# Substitutions in a nanobody against a GAD-related domain-containing protein

The site on this GAD-related domain-containing protein posed a mixed chemical problem. Aromatic and small nonpolar side chains lay close to acidic groups, an arginine and loop backbone, so a binder had to cover greasy surface while compensating any polar group it cut off from water. All structures and binding outcomes described here were computed, and none came from an experiment.

Target sequence: MPESIALQPFVDAYPPDPGVRVPGEAFLAYGVAHFPEALIELWRAHGLGFYGDQQIALVDPGVWTDSLQTWLGTGVTSIPFAVTSFGHIYHYDHVDGADRIQCLDPHFQNNVVIPGDMTDFFNQHLPSRSSHLADLRALRQGARDARGALAADEIYFFTPMLALGGQVRQENLDKGNGPVHLDIVHQMVRQHVHQR

Starting nanobody (VHH, 122 residues): AVQLQASGGGFVQPGGSLRLSCAASGFTFSIYNMGWFRQAPGKEREFVSAIDRSTGTGYYADSVKGRFTISRDNSKNTVYLQMNSLRAEDTATYYCAASNNYDYLAEFFDYWGQGTQVTVSS

Computed backbone of the complex, before any changes:
């Protein structure tokens, strides 16, 4: 048995799903250049994929970078590393000697800074009752019952989309490719949502 | 439409050198990682090299380390593979490919070129 890792509390709360896979050495080298050691350690111990029965995905940043830049602009330097089952993108950079973790919410079109470092994020924020994961648990199970489990890079979402007047209701749940859906939401929001 | 046009292959004697080029169009080249794979007749396609879009760091299969160098020129939408000290076992069709993933498994590459033949024989 390997020794306990810094993010063991996260793993205990959100065990890796079947199919989580340790990425290759090139990916890990990329990770060392861009992310805190705690996350590298987690990838080496368990890998990329879904955790906690698909509540959170640890993702290859390249898959989600375009979505992040579309929503936040091409000047964004932060790197996506985790996505909820509903498409909230967690993204990271290191600013003025400290970790900065942000969450892009495509449903309500906001991007917020999450206090704390990478260890606090995984071990305290994600398991907390006030996190997006806590709010999604009942809806996720209903979405899974109605639409089936997620494939890689899929998310659940609402049809009609919340940004255009859709409601948070069980019967409105759908699923599809996350980056594709996020591009659609961004395009529709720019075309139809009034400016304040 | 996406196109990856590989060129620069040919016949070369053992110990010789070749430089492969792959010109890309139809996508935003600067935000993709680029790779080279090769396939000899009767064998599975194998990873040769990849180059990171962020840092330009090259990664290499053990069989080619120290002999091959990957590079990219974003102003020309082109990736290169400089192959030195060529051996008979390097004989294969060489394919360039593009992926947004940093994990360079062949299944994660979305776009593939038609390939260029490299033949190393005395």
């Amino acid at each position: 048995m390997p020794e306990s890792i810094a993010l063991q509390p996260f793993v205990d709360a959100y065990p890796p799903d079947p199919g989580v896979r340790v990425p290759g050495e090139a990916f890990l080298a990329y990770g060392v250049a861009h992310f805190p050691e705690a996350l590298i350690e987690l990838w080496r111990a368990h890998g990329l994929g879904f955790y906690g029965d698909q509540q959170i995905a640890l993702v290859d940043p390249g898959v989600w970078t375009d979505s992040l830049q579309t929503w936040l602009g091409t000047g964004v330097t932060s790197i996506p590393f985790a996505v909820t089952s509903f498409g909230h993108i967690y993204h990271y950079d290191h600013v003025d000697g400290a970790d900065r973790i942000q969450c892009l919410d495509p449903h309500f079109q906001n991007n917020v800074v999450i206090p704390g470092d990478m260890t606090d994020f995984f071990n305290q924020h994600l398991p907390s009752r006030s996190s997006h994961l806590a709010d999604l648990r009942a809806l996720r199970q209903g979405a899974r019952d109605a639409r089936g489990a997620l494939a890689a890079d899929e998310i659940y979402f609402f049809t009609p989309m919340l940004a255009l007047g859709g409601q948070v209701r069980q019967e409105n749940l759908d699923k599809g490719n996350g980056p594709v859906h996020l591009d659609i939401v961004h395009q529709m929001v720019r075309q139809h949502v009034h400016q304040r | 439409a996406v196109q990856l046009q590989a060129s620069g292959g040919g016949f070369v004697q053992p110990g010789g050198s070749l430089r492969l080029s792959c010109a890309a169009s139809g996508f935003t080249f600067s935000i993709y990682n680029m790779g080279w794979f090769r396939q000899a007749p009767g064998k599975e396609r194998e990873f040769v090299s990849a180059i990171d879009r962020s840092t330009g760091t090259g990664y290499y299969a053990d069989s080619v380390k120290g002999r091959f160098t990957i590079s990219r020129d974003n102003s020309k939408n082109t990736v290169y593979l400089q192959m030195n000290s060529l051996r008979a076992e390097d004989t294969a069709t060489y394919y360039c490919a593009a992926s947004n993933n940093y994990d360079y498994l062949a299944e994660f590459f979305d776009y593939w070129g038609q390939g260029t033949q490299v033949t190393v024989s005395s």

Residues were numbered sequentially along each chain, without an antibody numbering scheme. On the target, E25, A26, F27, Y30, G62, V63, T65 and D66 lay in helices, and R21, P23, G24 and D60 in loops. Each step made one substitution in the reference, the best design up to that point.

## Step 1: I31S

Binder I31, in CDR1, only grazed target D66 and was changed to serine. Incorporating I31S was predicted to boost affinity, and the variant became the reference. S31 also just grazed D66, so the contacts did not explain the gain. A small polar group may have been easier to accommodate beside a carboxylate.

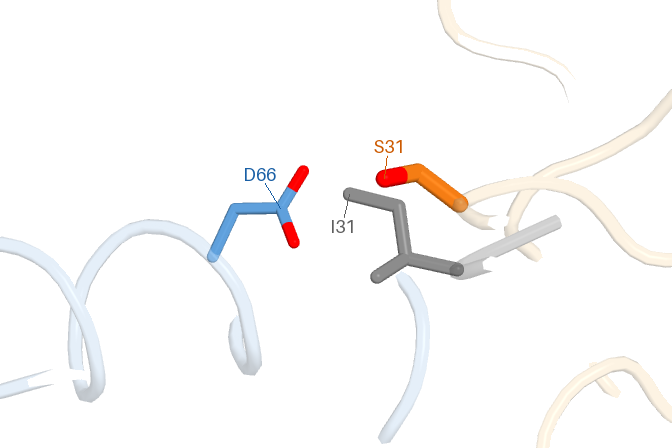
Binder I31S near target D66, with the old side chain in gray, the new one in orange and the target in blue. Only one of the repeated predictions is pictured each time, with dashes for its possible hydrogen bonds; the description keeps to bonds found in a majority of the models.

## Step 2: N100K

Lysine replaced binder N100, a CDR3 residue that rested against target G62 and V63. Carrying N100K, the binder was improved in predicted binding over the reference, and the substitution was kept. K100 formed a salt bridge with target D66, and neighbouring binder N101 gained a hydrogen bond to target D60. The longer, positive side chain probably helped by reaching an acid that asparagine had left unpaired.

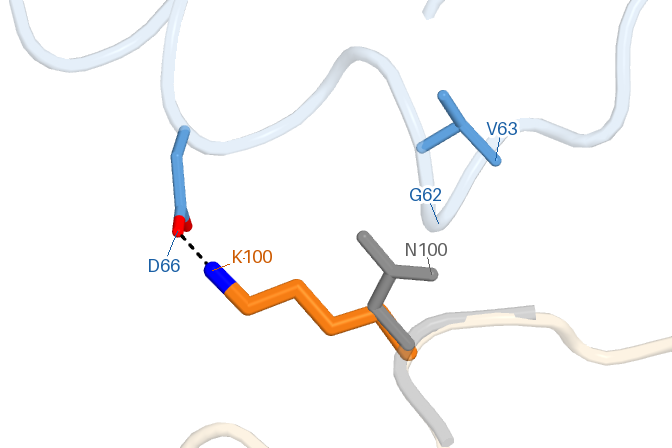
Binder N100K with target G62, V63 and D66.

## Step 3: Y59G

In CDR2, binder Y59 lay against target A26 and A29 and was changed to glycine. According to the structural model, Y59G greatly decreased binding, and the reference stood. G59 made no lasting contact with the target. Removing the ring probably uncovered the alanine methyl groups, and glycine may also have loosened the binder's backbone.

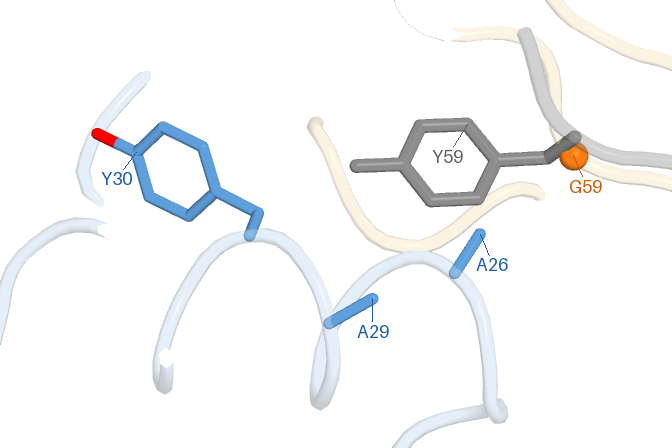
Binder Y59G with target A26, A29 and Y30.

## Step 4: N101P

Proline replaced binder N101, which sat against target D60 and hydrogen-bonded to it from CDR3. Incorporating N101P was predicted to reduce affinity sharply, so N101 stayed. The variant could not be placed reliably on the target. Proline has no hydrogen-bond donor and restricts the backbone, either of which could have disturbed this stretch of the loop.

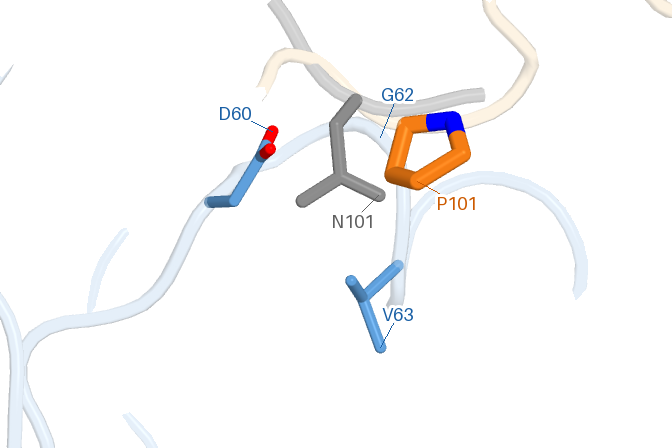
Binder N101P with target D60, G62 and V63.

## Step 5: Y104R

Binder Y104, further along CDR3, leaned on target A26 and was changed to arginine. With Y104R, modelled binding fell far below that of the reference, and the variant was set aside. No dependable binding geometry emerged. A flexible, charged side chain was probably a poor replacement for a ring lying over a methyl group.

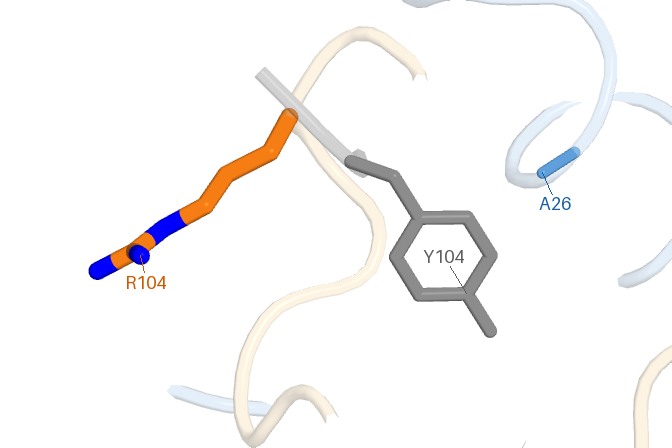
Binder Y104R with target A26.

## Step 6: Y104I

Isoleucine was next put in place of binder Y104, the tyrosine against target A26. In the structural model, Y104I greatly decreased binding, and the reference was unchanged. The bound arrangement was uncertain. Nonpolar character alone appeared insufficient, perhaps because isoleucine branches close to the backbone and lacks the ring's reach.

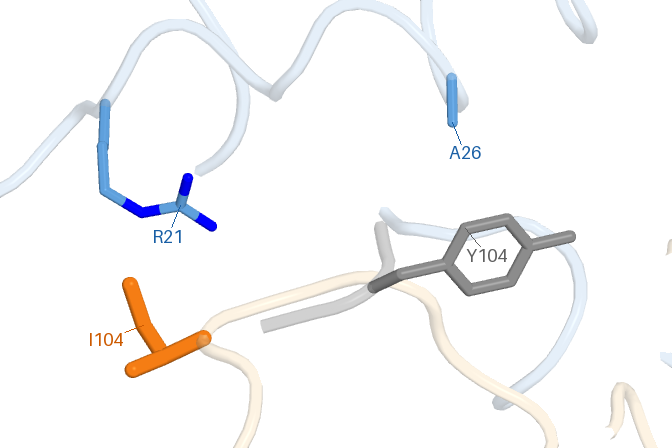
Binder Y104I, overlaid on the reference pose, with target R21 and A26.

## Step 7: D103Y

Tyrosine replaced binder D103 in CDR3. The aspartate had formed a salt bridge with target R21, nestled against target P23 and F27, and hydrogen-bonded to the backbone of target G24, while its own backbone bonded to target D60. Incorporating D103Y was predicted to reduce affinity severely, and it was not kept. The model offered no trustworthy complex. A bulky neutral ring probably could neither fit the aspartate's space nor balance the arginine's charge.

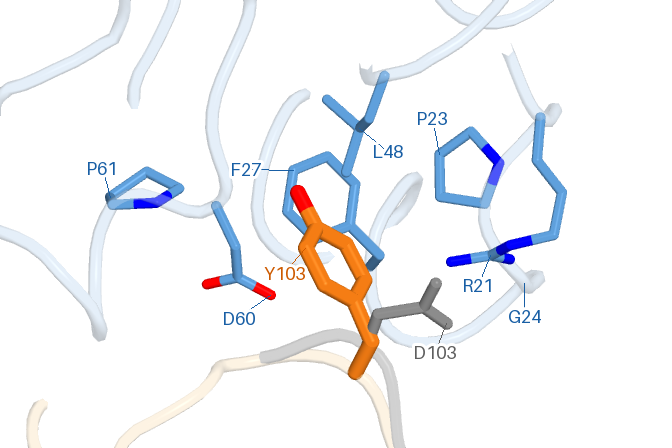
Binder D103Y, overlaid on the reference pose, with target residues including R21, P23, G24, F27 and D60.

## Step 8: Y102K

Binder Y102, also in CDR3, was changed to lysine. It had fitted against target F27, Y30 and G62, with its backbone hydrogen-bonded to target D60. Carrying Y102K, the binder was badly impaired in predicted binding, so the reference stood. Its position on the target was unresolved. Lysine probably lacked the broad face that this aromatic patch favored, and burying its charge there would have been costly.

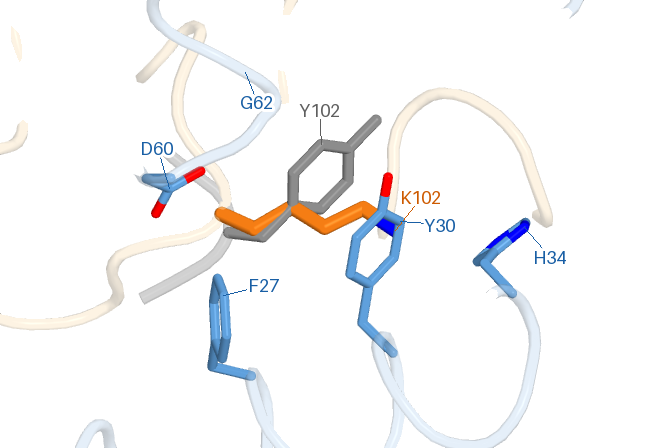
Binder Y102K, overlaid on the reference pose, with target F27, Y30, H34, D60 and G62.

## Step 9: D103K

Lysine replaced binder D103, the partner of target R21 and the G24 backbone. According to the model, D103K decreased binding by a wide margin, and the aspartate was retained. New contacts could not be assigned with confidence. Reversing the charge plausibly turned attraction to R21 into repulsion, and it removed a hydrogen-bond acceptor as well.

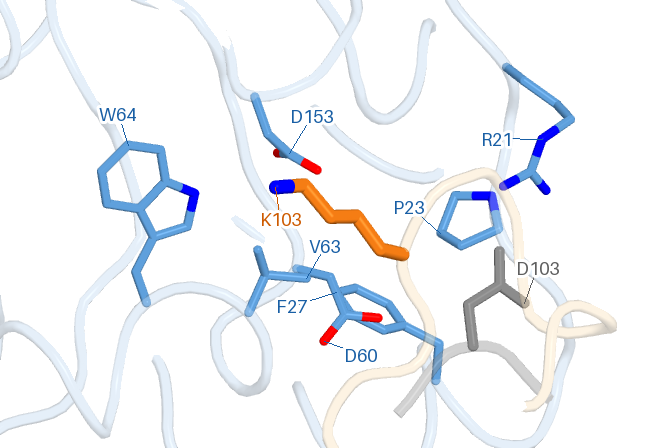
Binder D103K, overlaid on the reference pose, with target residues including R21, P23, F27 and D60.

## Step 10: Y104L

Binder Y104, resting on target A26, was changed to leucine. Incorporating Y104L was predicted to reduce affinity, though less drastically than arginine or isoleucine had, and tyrosine stayed. L104 still lay against A26. Leucine branches further from the backbone than isoleucine and may have mimicked the base of the ring better, while still supplying less surface than tyrosine.

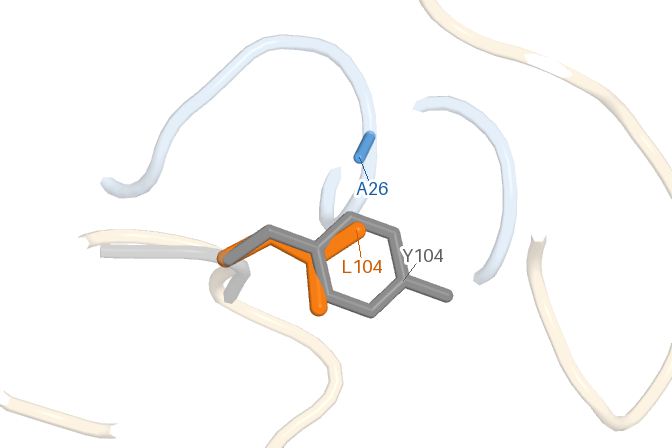
Binder Y104L with target A26.

## Step 11: L105A

Alanine replaced binder L105, a CDR3 residue lying against target R21. Carrying L105A, the binder was essentially unchanged in computed binding, and the reference kept its leucine. A105 only brushed R21, and binder D103 lost its hydrogen bond to the target G24 backbone. Neither that bond nor the leucine's packing appeared decisive here.

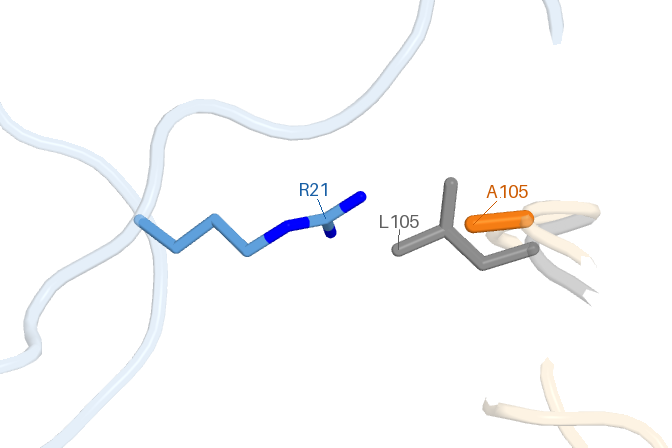
Binder L105A with target R21.

## Step 12: Y102W

Binder Y102, which met target F27, Y30 and G62 and bonded through its backbone to target D60, was changed to tryptophan. The structural model indicated that Y102W greatly decreased binding, and it was dropped. No well-defined complex was obtained. Taken with the lysine result, this suggested that size and shape mattered along with aromatic character. The larger indole may have pushed the loop away from D60.

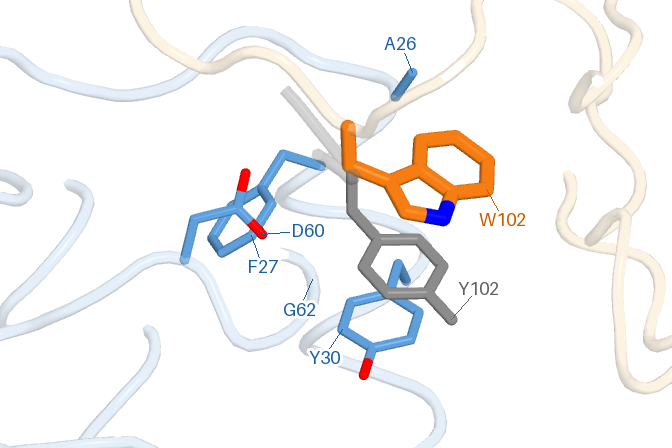
Binder Y102W with target A26, F27, Y30, D60 and G62.

## Step 13: L105Q

Glutamine replaced binder L105 at its contact with target R21. Incorporating L105Q was not predicted to alter affinity appreciably, and the reference stood. Q105 skimmed target R21, V22, P23 and G24. The salt bridge to R21 passed from binder D103 to binder E107, and binder Y59 gained contact with target E25. These changes may have offset one another, with the arginine still paired to an acid.

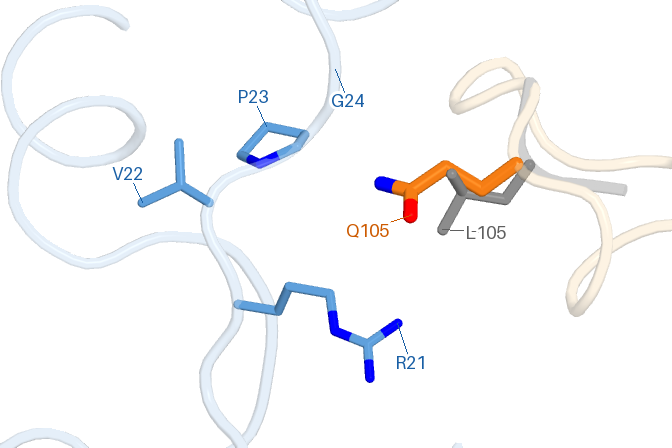
Binder L105Q with target R21, V22, P23 and G24.

## Step 14: D103L

Binder D103, which touched nonpolar target P23 and F27 alongside its polar partners, was changed to leucine. With D103L, predicted binding was far weaker than that of the reference, so it was not carried forward. The variant had no convincing placement. Leucine branches like aspartate but has neither charge nor a side-chain acceptor, which suggested that shape alone did not satisfy this position.

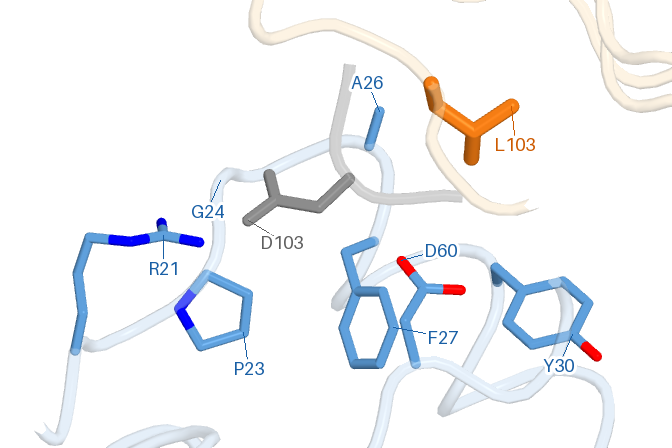
Binder D103L, overlaid on the reference pose, with target residues including R21, P23, G24, F27 and D60.

## Step 15: D103M

Methionine replaced binder D103 amid target R21, P23, G24, F27 and D60. According to the structural model, D103M strongly decreased binding, and the reference held. The interface could not be modelled reliably. Even a flexible, unbranched chain failed to stand in, pointing to the missing carboxylate as the likely problem shared by the replacements here.

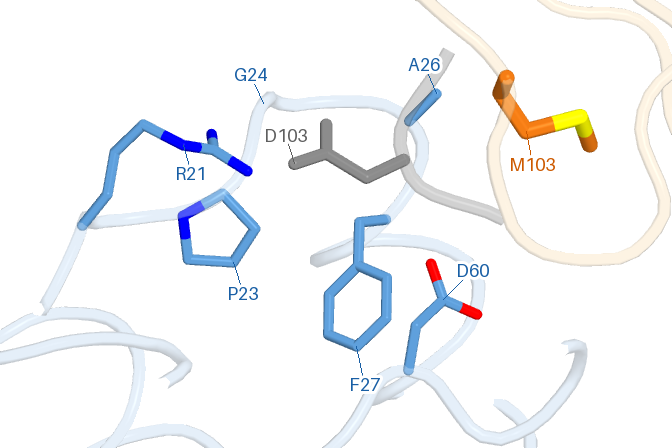
Binder D103M, overlaid on the reference pose, with target R21, P23, G24, A26, F27 and D60.

## Step 16: Y59F

Binder Y59, lying over target A26 and A29, was changed to phenylalanine. Incorporating Y59F was predicted to boost affinity, and the variant became the reference. F59 lay against target E25 and A26. Without the hydroxyl, the ring may have been cheaper to withdraw from water and freer to settle on the helix.

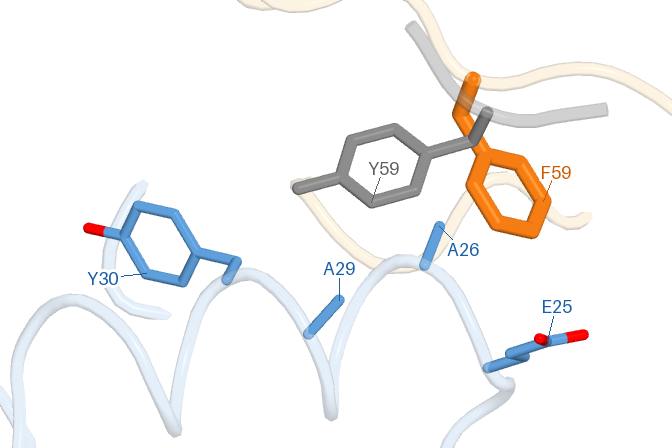
Binder Y59F with target E25, A26, A29 and Y30.

## Step 17: F59I

Isoleucine replaced binder F59, which covered target E25 and A26. Carrying F59I, the binder was greatly impaired in predicted binding relative to the reference, and phenylalanine stayed. I59 still met A26 but no longer rested on E25. Together with the glycine result, this suggested that the helix favored a broad, flat ring.

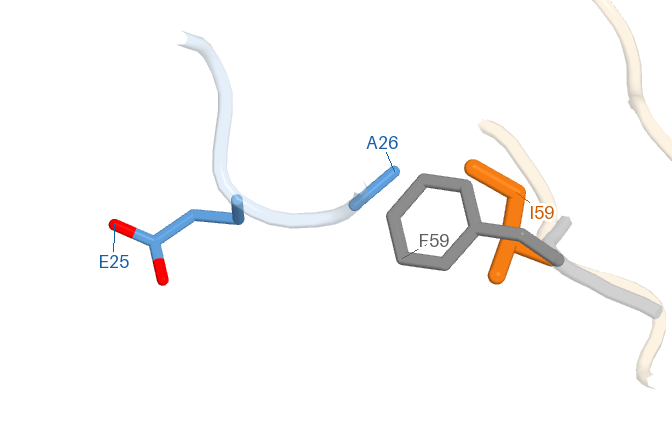
Binder F59I with target E25 and A26.

## The final design

The best design of the series carried I31S, Y59F and N100K. It ranked far above the start in predicted binding, and its interface was modelled with confidence.

Final sequence: AVQLQASGGGFVQPGGSLRLSCAASGFTFSSYNMGWFRQAPGKEREFVSAIDRSTGTGFYADSVKGRFTISRDNSKNTVYLQMNSLRAEDTATYYCAASKNYDYLAEFFDYWGQGTQVTVSS

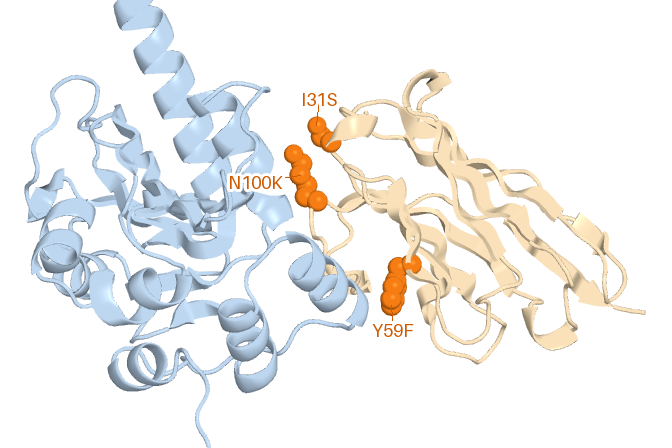
The whole final complex, with the target in pale blue, the binder in pale orange and the side chains changed by I31S, Y59F and N100K as orange spheres.

## What this target wanted from a binder

The predictions favored an interface carried by binder positions 100 to 104 in CDR3. They preferred lysine at 100 to pair with target D66, asparagine at 101 to hydrogen-bond to target D60, and tyrosine at 102 against target F27, Y30 and G62. At 103 they favored aspartate, a short acid beside target R21 and the G24 backbone, and at 104 a tyrosine over target A26.

Outside CDR3, they favored an aromatic ring at binder position 59, with phenylalanine ahead of tyrosine, and serine over isoleucine at 31. In the final model, binder R53 also hydrogen-bonded to the target G62 backbone and binder F108 lay against target R21, but neither was varied. Binder position 105 accepted alanine or glutamine with little predicted effect.

The changes to avoid in the binder, as far as the predictions went, were proline at 101, lysine or the larger tryptophan at 102, loss of the acid at 103, and loss of the ring at 59 or 104. Even where the target surface was nonpolar, the aliphatic side chains tried did not make up for a flat aromatic face.